The target is the type I restriction enzyme R protein N-terminal domain-containing protein from Paenibacillus.

Target sequence: MENLIKNIIYSSIQNFFKNENDFFDYTSQTGMTEWNLTHHLCNELSKYIFWLNNEVDVAKRNYENKRPDIIFHKRRTNKFNLLVVEAKKNCNDKRQDMNKLKMNWMMKPLSYRFGVYINIWGNQQYEAILIKRNGEEIQINETNSKYIASAIIKDQFKDSIKKVMEEIGIDPSREPLEKLLEEKLDKEVLRVFSLEEWNIR

Starting binder sequence: MSILELLKKLSKKNTKEEVSIIIPGLLQFLLILSKQGSSKARKLLRKIVKFAKNNGYSDVVEYFFDDDFDFDFDDDD

Predicted complex (target, then binder):
Amino acid sequence: MENLIKNIIYSSIQNFFKNENDFFDYTSQTGMTEWNLTHHLCNELSKYIFWLNNEVDVAKRNYENKRPDIIFHKRRTNKFNLLVVEAKKNCNDKRQDMNKLKMNWMMKPLSYRFGVYINIWGNQQYEAILIKRNGEEIQINETNSKYIASAIIKDQFKDSIKKVMEEIGIDPSREPLEKLLEEKLDKEVLRVFSLEEWNIR
Amino acid sequence: MSILELLKKLSKKNTKEEVSIIIPGLLQFLLILSKQGSSKARKLLRKIVKFAKNNGYSDVVEYFFDDDFDFDFDDDD
């Protein structure tokens, strides 16, 4: 899973630079905010992590209304707390933000599997760090990550999930796949995981 | 063409990294339907898990079946 997340983060950052080619030229004149950066990054990440819900700048009521920049999870459960991201623009000191990831989000009760710190200060000028639950920190860059085109993933997943639906007796022509994955899975997650009867070998 | 034949074809045509991204969505979909009581989804889930373990995707499978996650619900106000 860590290599998958590393490649997704790298690919999303590269897509951000490609799609927001004028971002830093534009912001030198008008001032793009960290909020805009966060939303663009979340949009790119969502192309890869399409099986989860994503949230930007959402207060967690039970955690002193603290606000992670980006999370990937399944709503109404902590079973699938995969990824929490802190996104910064021109940050000079990463230690506070990395400690926030570890202490607020990656520990019980939320226990996010991976934290990621992203700091961007120019075109192709960035630092990205993967944080594992054991506290290990891994740089994310072109030397240790592979670019994956999101368009290929979208097409291949749609073909694969359509085939899965057919094999289990669900007619994929009756409902839009994106709605089926979001609406039914969100409602059913609460029912399924409240029973906690799960063992696949 | 079965999903396993499709996944084998994708593994020949694409990199391990490209195929690794597809697998989590399939696993989550089948996992939830299996928990709903679909025996067809449970049987297919076992086949895809076996495929993933045999083809170098076992780290993706371990994410779904590791006991490290607490089963809590967030407040949904």
């Amino acid at each position: 899973m860590e290599n998958l997340i590393k490649n997704i983060i790298y690919s999303s950052i590269q897509n951000f630079f490609k799609n927001e080619n004028d971002f830093f030229d534009y912001t030198s004149q008008t001032g793009m905010t960290e909020w805009n950066l966060t939303h663009h990054l979340c949009n790119e990440l969502s192309k890869y992590i399409f099986w989860l819900n994503n949230e930007v700048d959402v207060a967690k009521r039970n955690y002193e209304n603290k606000r992670p920049d980006i999370i990937f999870h399944k709503r109404r459960t902590n079973k699938f707390n995969l990824l929490v991201v802190e996104a910064k623009k021109n940050c000079n000191d990463k230690r506070q933000d990395m400690n926030k990831l570890k202490m607020n989000w990656m520990m019980k009760p939320l226990s996010y599997r991976f934290g990621v710190y992203i700091n961007i200060w120019g075109n192709q000028q960035y630092e990205a760090i993967l944080i594992k639950r054991n506290g290990e920190e891994i740089q994310i860059n072109e030397t240790n990550s592979k670019y994956i085109a999101s368009a290929i993933i979208k097409d291949q997943f749609k073909d694969s999930i359509k085939k899965v639906m057919e094999e289990i007796g669900i007619d994929p022509s009756r409902e839009p796949l994106e709605k089926l994955l979001e609406e039914k899975l969100d409602k059913e997650v609460l029912r399924v995981f409240s029973l906690e009867e799960w063992n696949i070998r | 063409m079965s999903i396993l034949e499709l996944l084998k074809k994708l593994s020949k045509k694409n990199t391990k990294e490209e195929v690794s991204i597809i697998i989590p969505g399939l696993l989550q979909f089948l996992l939830i339907l299996s928990k709903q009581g679909s025996s067809k989804a449970r049987k297919l889930l076992r086949k895809i898990v076996k495929f993933a373990k045999n083809n170098g995707y076992s780290d993706v499978v371990e994410y779904f079946f590791d006991d490290d996650f607490d089963f809590d619900f967030d407040d949904d106000d």

Every structure described here, and every rise, fall or lack of change in binding, is a computed estimate rather than a measurement.

## Variant 1

What happens to binding when the starting binder carries F71L+D72Q?

Prediction: Binding probably stays level. Both positions lie in the binder's fourth helix and make no lasting contact with the target before or after. That likely explains why shrinking an aromatic side chain and removing a charge matter so little.

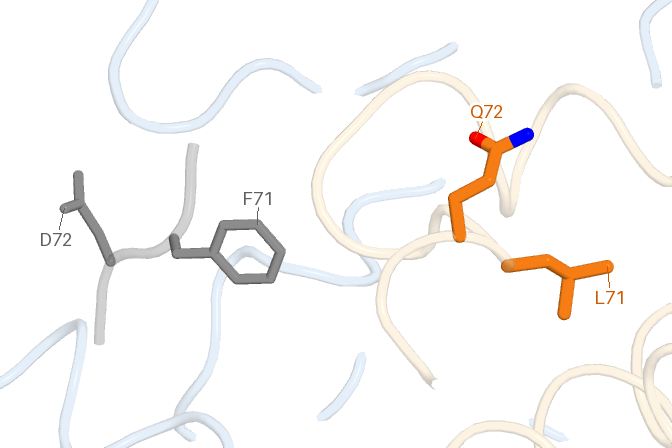
F71L+D72Q, with old side chains in gray and new ones in orange; target residues, blue in the close-ups, are too distant to appear here. Throughout, dashed lines are the polar contacts of just the one model drawn; some don't hold up in repeat predictions, and the text doesn't count them.

## Variant 2

How does I3W+D72Y stack up against the best design so far, still the starting binder?

Prediction: Far behind it. I3, in the binder's first helix, rests against target S160, K163, V164 and E167. W3 keeps the backbone hydrogen bond to E167 but loses that packing, and binder L30 loses target I168. Position 72 remains out of contact, so poor accommodation of the bulky tryptophan is the likelier cause, though the replacements are not separated.

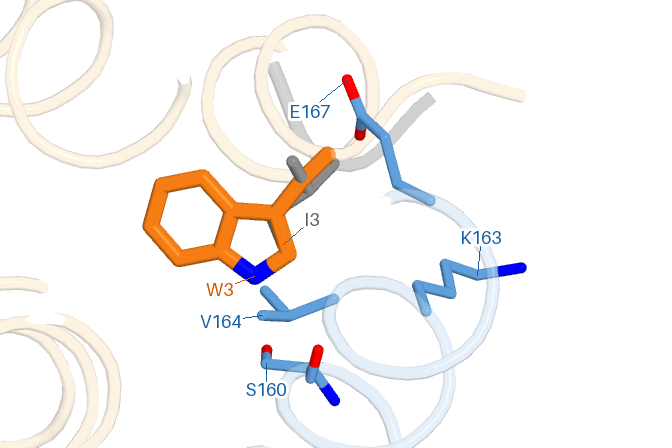
I3W beside target S160, K163, V164 and E167.

## Variant 3

Is L44F a gain-of-affinity replacement?

Prediction: No, computed affinity is about the same. In the binder's third helix, L44 contacts target V164 and I168, whereas F44 contacts E167 and I168. The pose shifts, costing binder I3 much of its packing while binder N14 and I22 gain contacts with target Q156 and I153, respectively. These changes may offset one another.

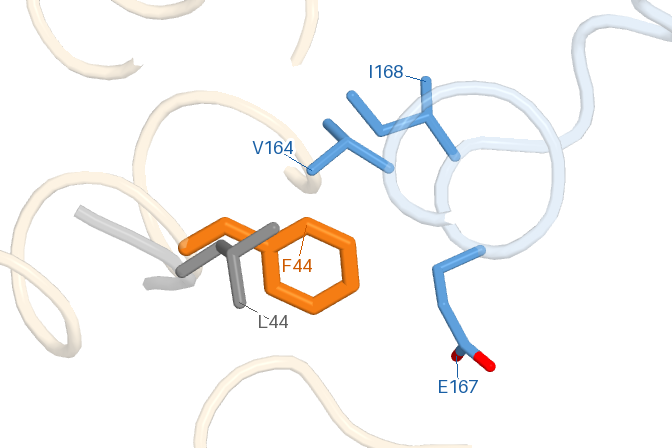
L44F with target V164, E167 and I168.

## Variant 4

Does I32L+D70I strengthen or weaken the complex?

Prediction: It weakens the modelled complex. I32, in the binder's second helix, lies against hydrophobic target residues L185 and V189. L32 keeps L185 but trades V189 for K184. Position 70, in the fourth helix, has no stable contact either way. Leucine's different branching may fit less well, although the new isoleucine at 70 could also contribute.

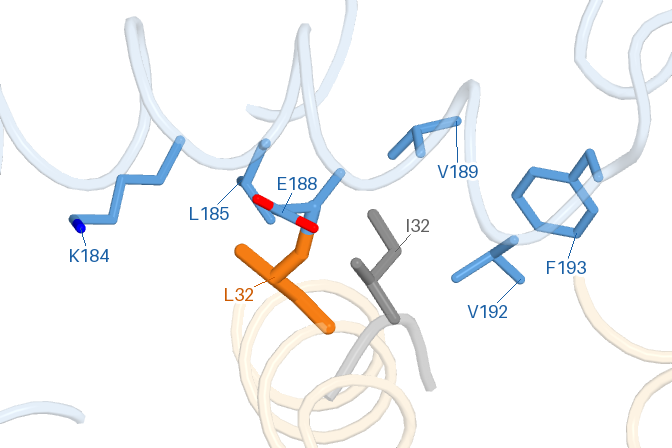
I32L near target K184, L185, E188, V189, V192 and F193.

## Variant 5

Is the F29Y variant a poorer binder than the best design so far?

Prediction: No, it is expected to be about equivalent. F29, in the binder's second helix, nestles among target I161, V164, M165, L181 and L185. Y29 loses the two leucines as the pose shifts, while binder F69 gains target F80. The added hydroxyl seems tolerated among these nonpolar neighbors but brings no evident benefit.

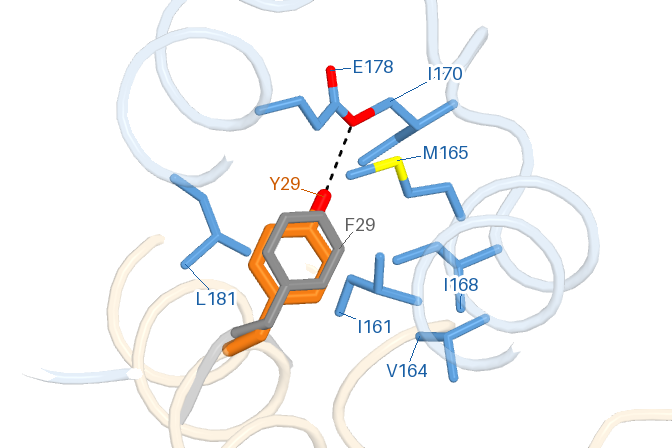
F29Y among target I161, V164, M165, I168, I170, E178 and L181.

## Variant 6

In which direction, if any, does D74N move binding?

Prediction: Essentially neither. Position 74, in the binder's acidic fourth helix, has no persistent target contact as aspartate or asparagine, so its charge appears dispensable. Elsewhere, binder F69 takes over from binder Y63 against target F80.

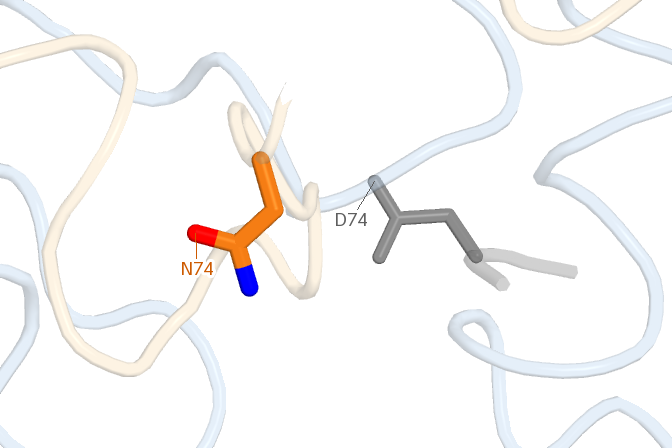
D74N, with no target residue near enough to be drawn.

## Variant 7

What happens to binding when the binder carries I3N?

Prediction: Binding probably deteriorates. The new asparagine retains target K163 and V164 and the backbone hydrogen bond to E167, but no longer packs against S160 or E167. The pose shifts, and binder L30 and L44 both lose target I168. Together with the tryptophan variant, this suggests that position 3 suits a medium-sized hydrophobic side chain.

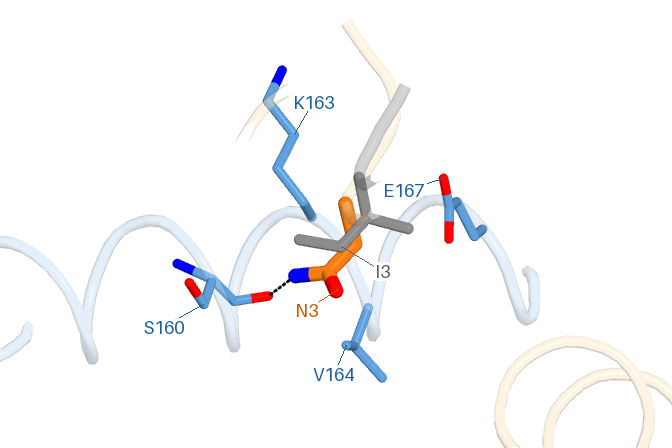
I3N beside target S160, K163, V164 and E167.

## Variant 8

How does M1V+F64Q compare with the best design so far?

Prediction: Behind it. At the binder's N-terminus, M1 makes a backbone hydrogen bond to target K163, which V1 only grazes. In the fourth helix, F64 packs against target F80, an aromatic contact that polar Q64 largely gives up. Binder Q28 also loses its hydrogen bond to target W51. Either replacement, or both, could be responsible.

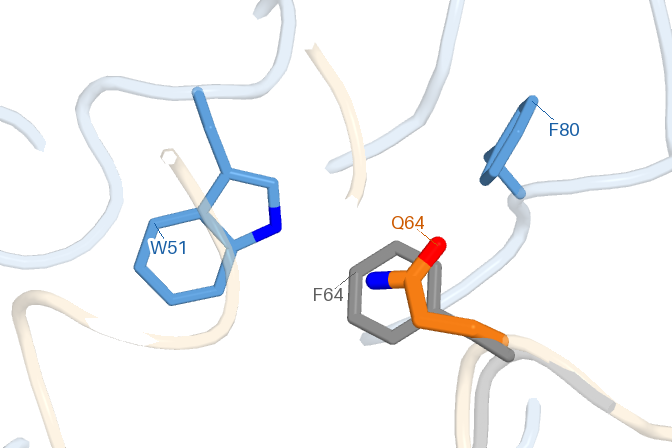
F64Q with target W51 and F80.

## Variant 9

Is Q28K+Q36R a gain-of-affinity change?

Prediction: Yes, computed affinity improves. Both positions are in the binder's second helix. K28 preserves the glutamine's packing on target W51 and its hydrogen bond to that residue's backbone, and also reaches target L185. R36 gives up packing and hydrogen bonding with target E188 and only brushes F193.

Lysine's long chain may suit a site that offers both nonpolar surface and a backbone partner. However, the pose also shifts, and neither replacement is tried alone, so credit cannot be assigned. Both carry forward into the new best design so far.

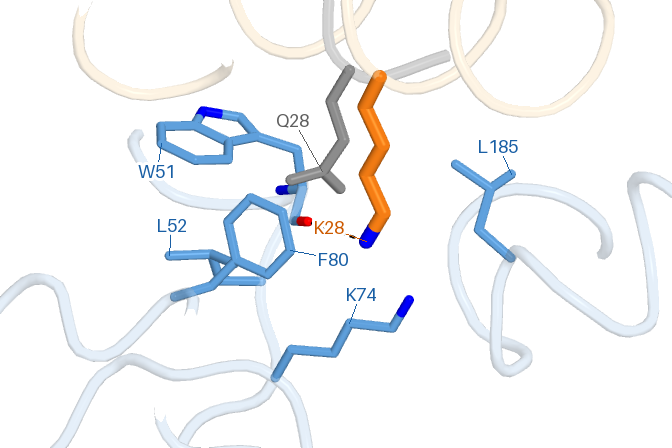
Q28K with target W51, L52, K74, F80 and L185.

## Variant 10

Does E17S strengthen or weaken the complex formed by the Q28K+Q36R design?

Prediction: It does neither appreciably in the model. E17, early in the binder's second helix, forms a salt bridge with target K146 and contacts I148. S17 keeps I148 and hydrogen bonds to target N7 instead. The salt bridge appears replaceable, perhaps because the new polar contact compensates.

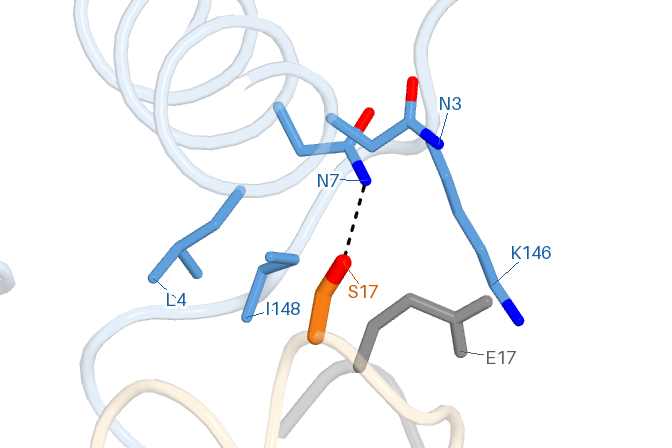
E17S near target N3, L4, N7, K146 and I148.

## Variant 11

Is the K40A+A41S variant a poorer binder than the best design so far?

Prediction: No, it is predicted to be comparable. In the binder's third helix, A40 still packs against target I168, as K40 does, and position 41 only skims I168 as either alanine or serine. Lysine's length and charge seem unnecessary for this contact.

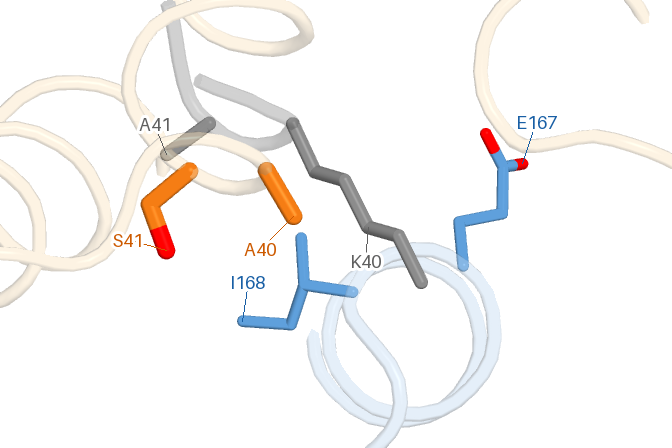
K40A+A41S beside target E167 and I168.

## Variant 12

Which way, if any, does S2N move binding?

Prediction: No real change is expected. In the binder's N-terminal loop, serine and asparagine alike make only glancing contact with target K163 and E167. Exchanging one small polar side chain for another probably alters little at this edge of the interface.

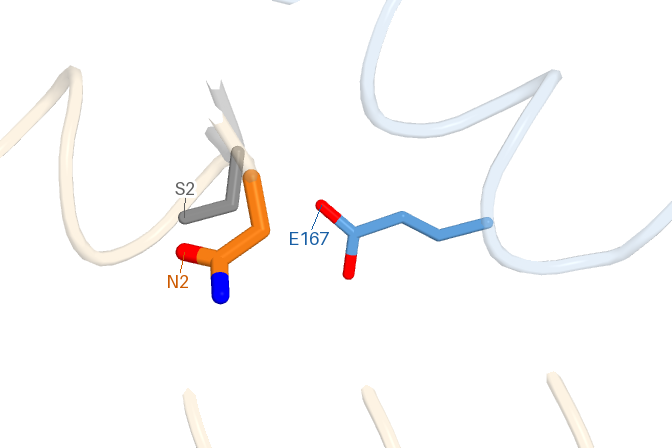
S2N next to target E167.

## Variant 13

What happens to binding when the binder carries L30Q?

Prediction: Binding probably deteriorates sharply. L30, in the binder's second helix, packs against target V164 and I168, while Q30 holds no stable target contact. The pose shifts, and binder E18 loses target I153. A polar amide is presumably a poor partner for this hydrophobic face of the target helix.

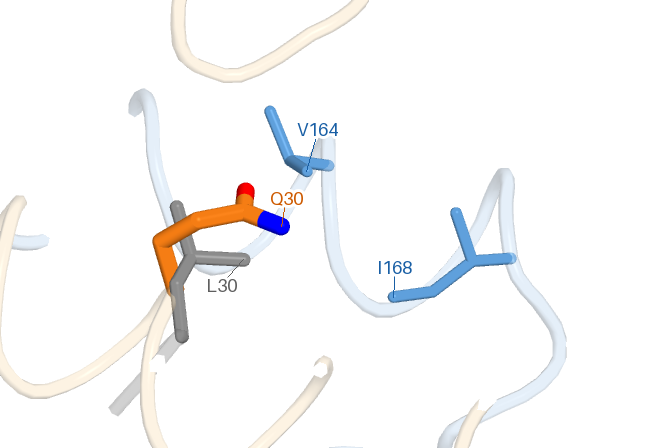
L30Q with target V164 and I168.

## Variant 14

How does A41M+D59M stack up against the best design so far?

Prediction: Behind it. In the binder's third helix, M41 packs against target I168, which alanine hardly reaches. In the fourth, M59 still contacts target M1 but lacks aspartate's hydrogen bond to its backbone. The pose shifts, and binder I3 loses target S160 and V164. The missing hydrogen bond, crowding at position 41, or both may outweigh the added packing.

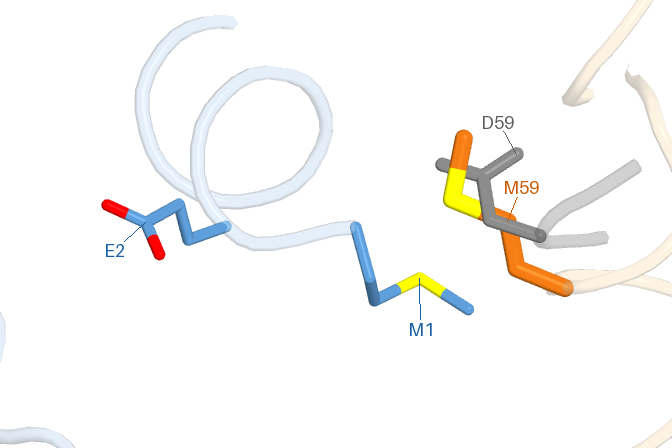
D59M beside target M1 and E2.

## Variant 15

Is P24M a gain-of-affinity replacement?

Prediction: Yes, computed affinity improves. P24, in the binder's second helix, contacts target W51, and the longer M24 reaches target M1 as well. The pose shifts, with binder N14 hydrogen bonding to target Q156 instead of K146. The gain may come from extra hydrophobic packing, from removing a proline that interrupts helical hydrogen bonding, or from both. P24M is kept.

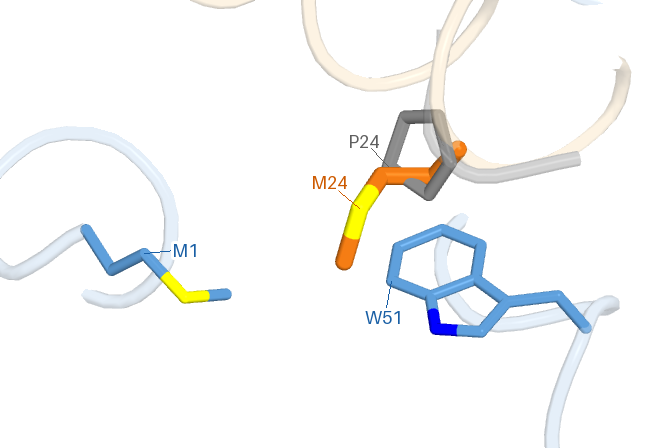
P24M with target M1 and W51.

## What the target wants

The best design overall is P24M+Q28K+Q36R, predicted to bind far better than the starting binder, with a confidently modelled interface.

Final binder sequence: MSILELLKKLSKKNTKEEVSIIIMGLLKFLLILSKRGSSKARKLLRKIVKFAKNNGYSDVVEYFFDDDFDFDFDDDD

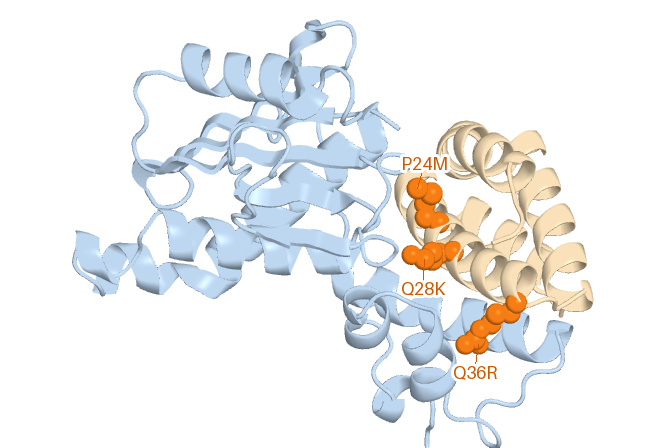
The whole final complex, with the target pale blue, the binder pale orange and the changed side chains as orange spheres.

The predictions favor hydrophobic coverage of the target helix bearing F157, I161, V164 and I168. On the binder, that means isoleucine at 3, leucine at 30, an aromatic ring at 29, and leucine or phenylalanine at 44. Binder I21, I22 and L26, never varied, extend this coverage, with I21 reaching target L4, I8, Y48 and F50.

Around target M1 and W51, the predictions favor methionine at binder position 24 and side chains that hydrogen bond to the target backbone, as binder K28 and D59 do. K28 is supported only in combination with R36, which in the final model hydrogen bonds to the backbone of target L180.

They argue against glutamine at binder position 30 and asparagine, and probably tryptophan, at 3. I32L, M1V, F64Q, A41M and D59M also call for caution, though each appears only in a pair. Binder positions 2, 17, 40, 71, 72 and 74 accept the replacements in variants 1, 6, 10, 11 and 12 with little predicted effect, and so seem to offer the most freedom.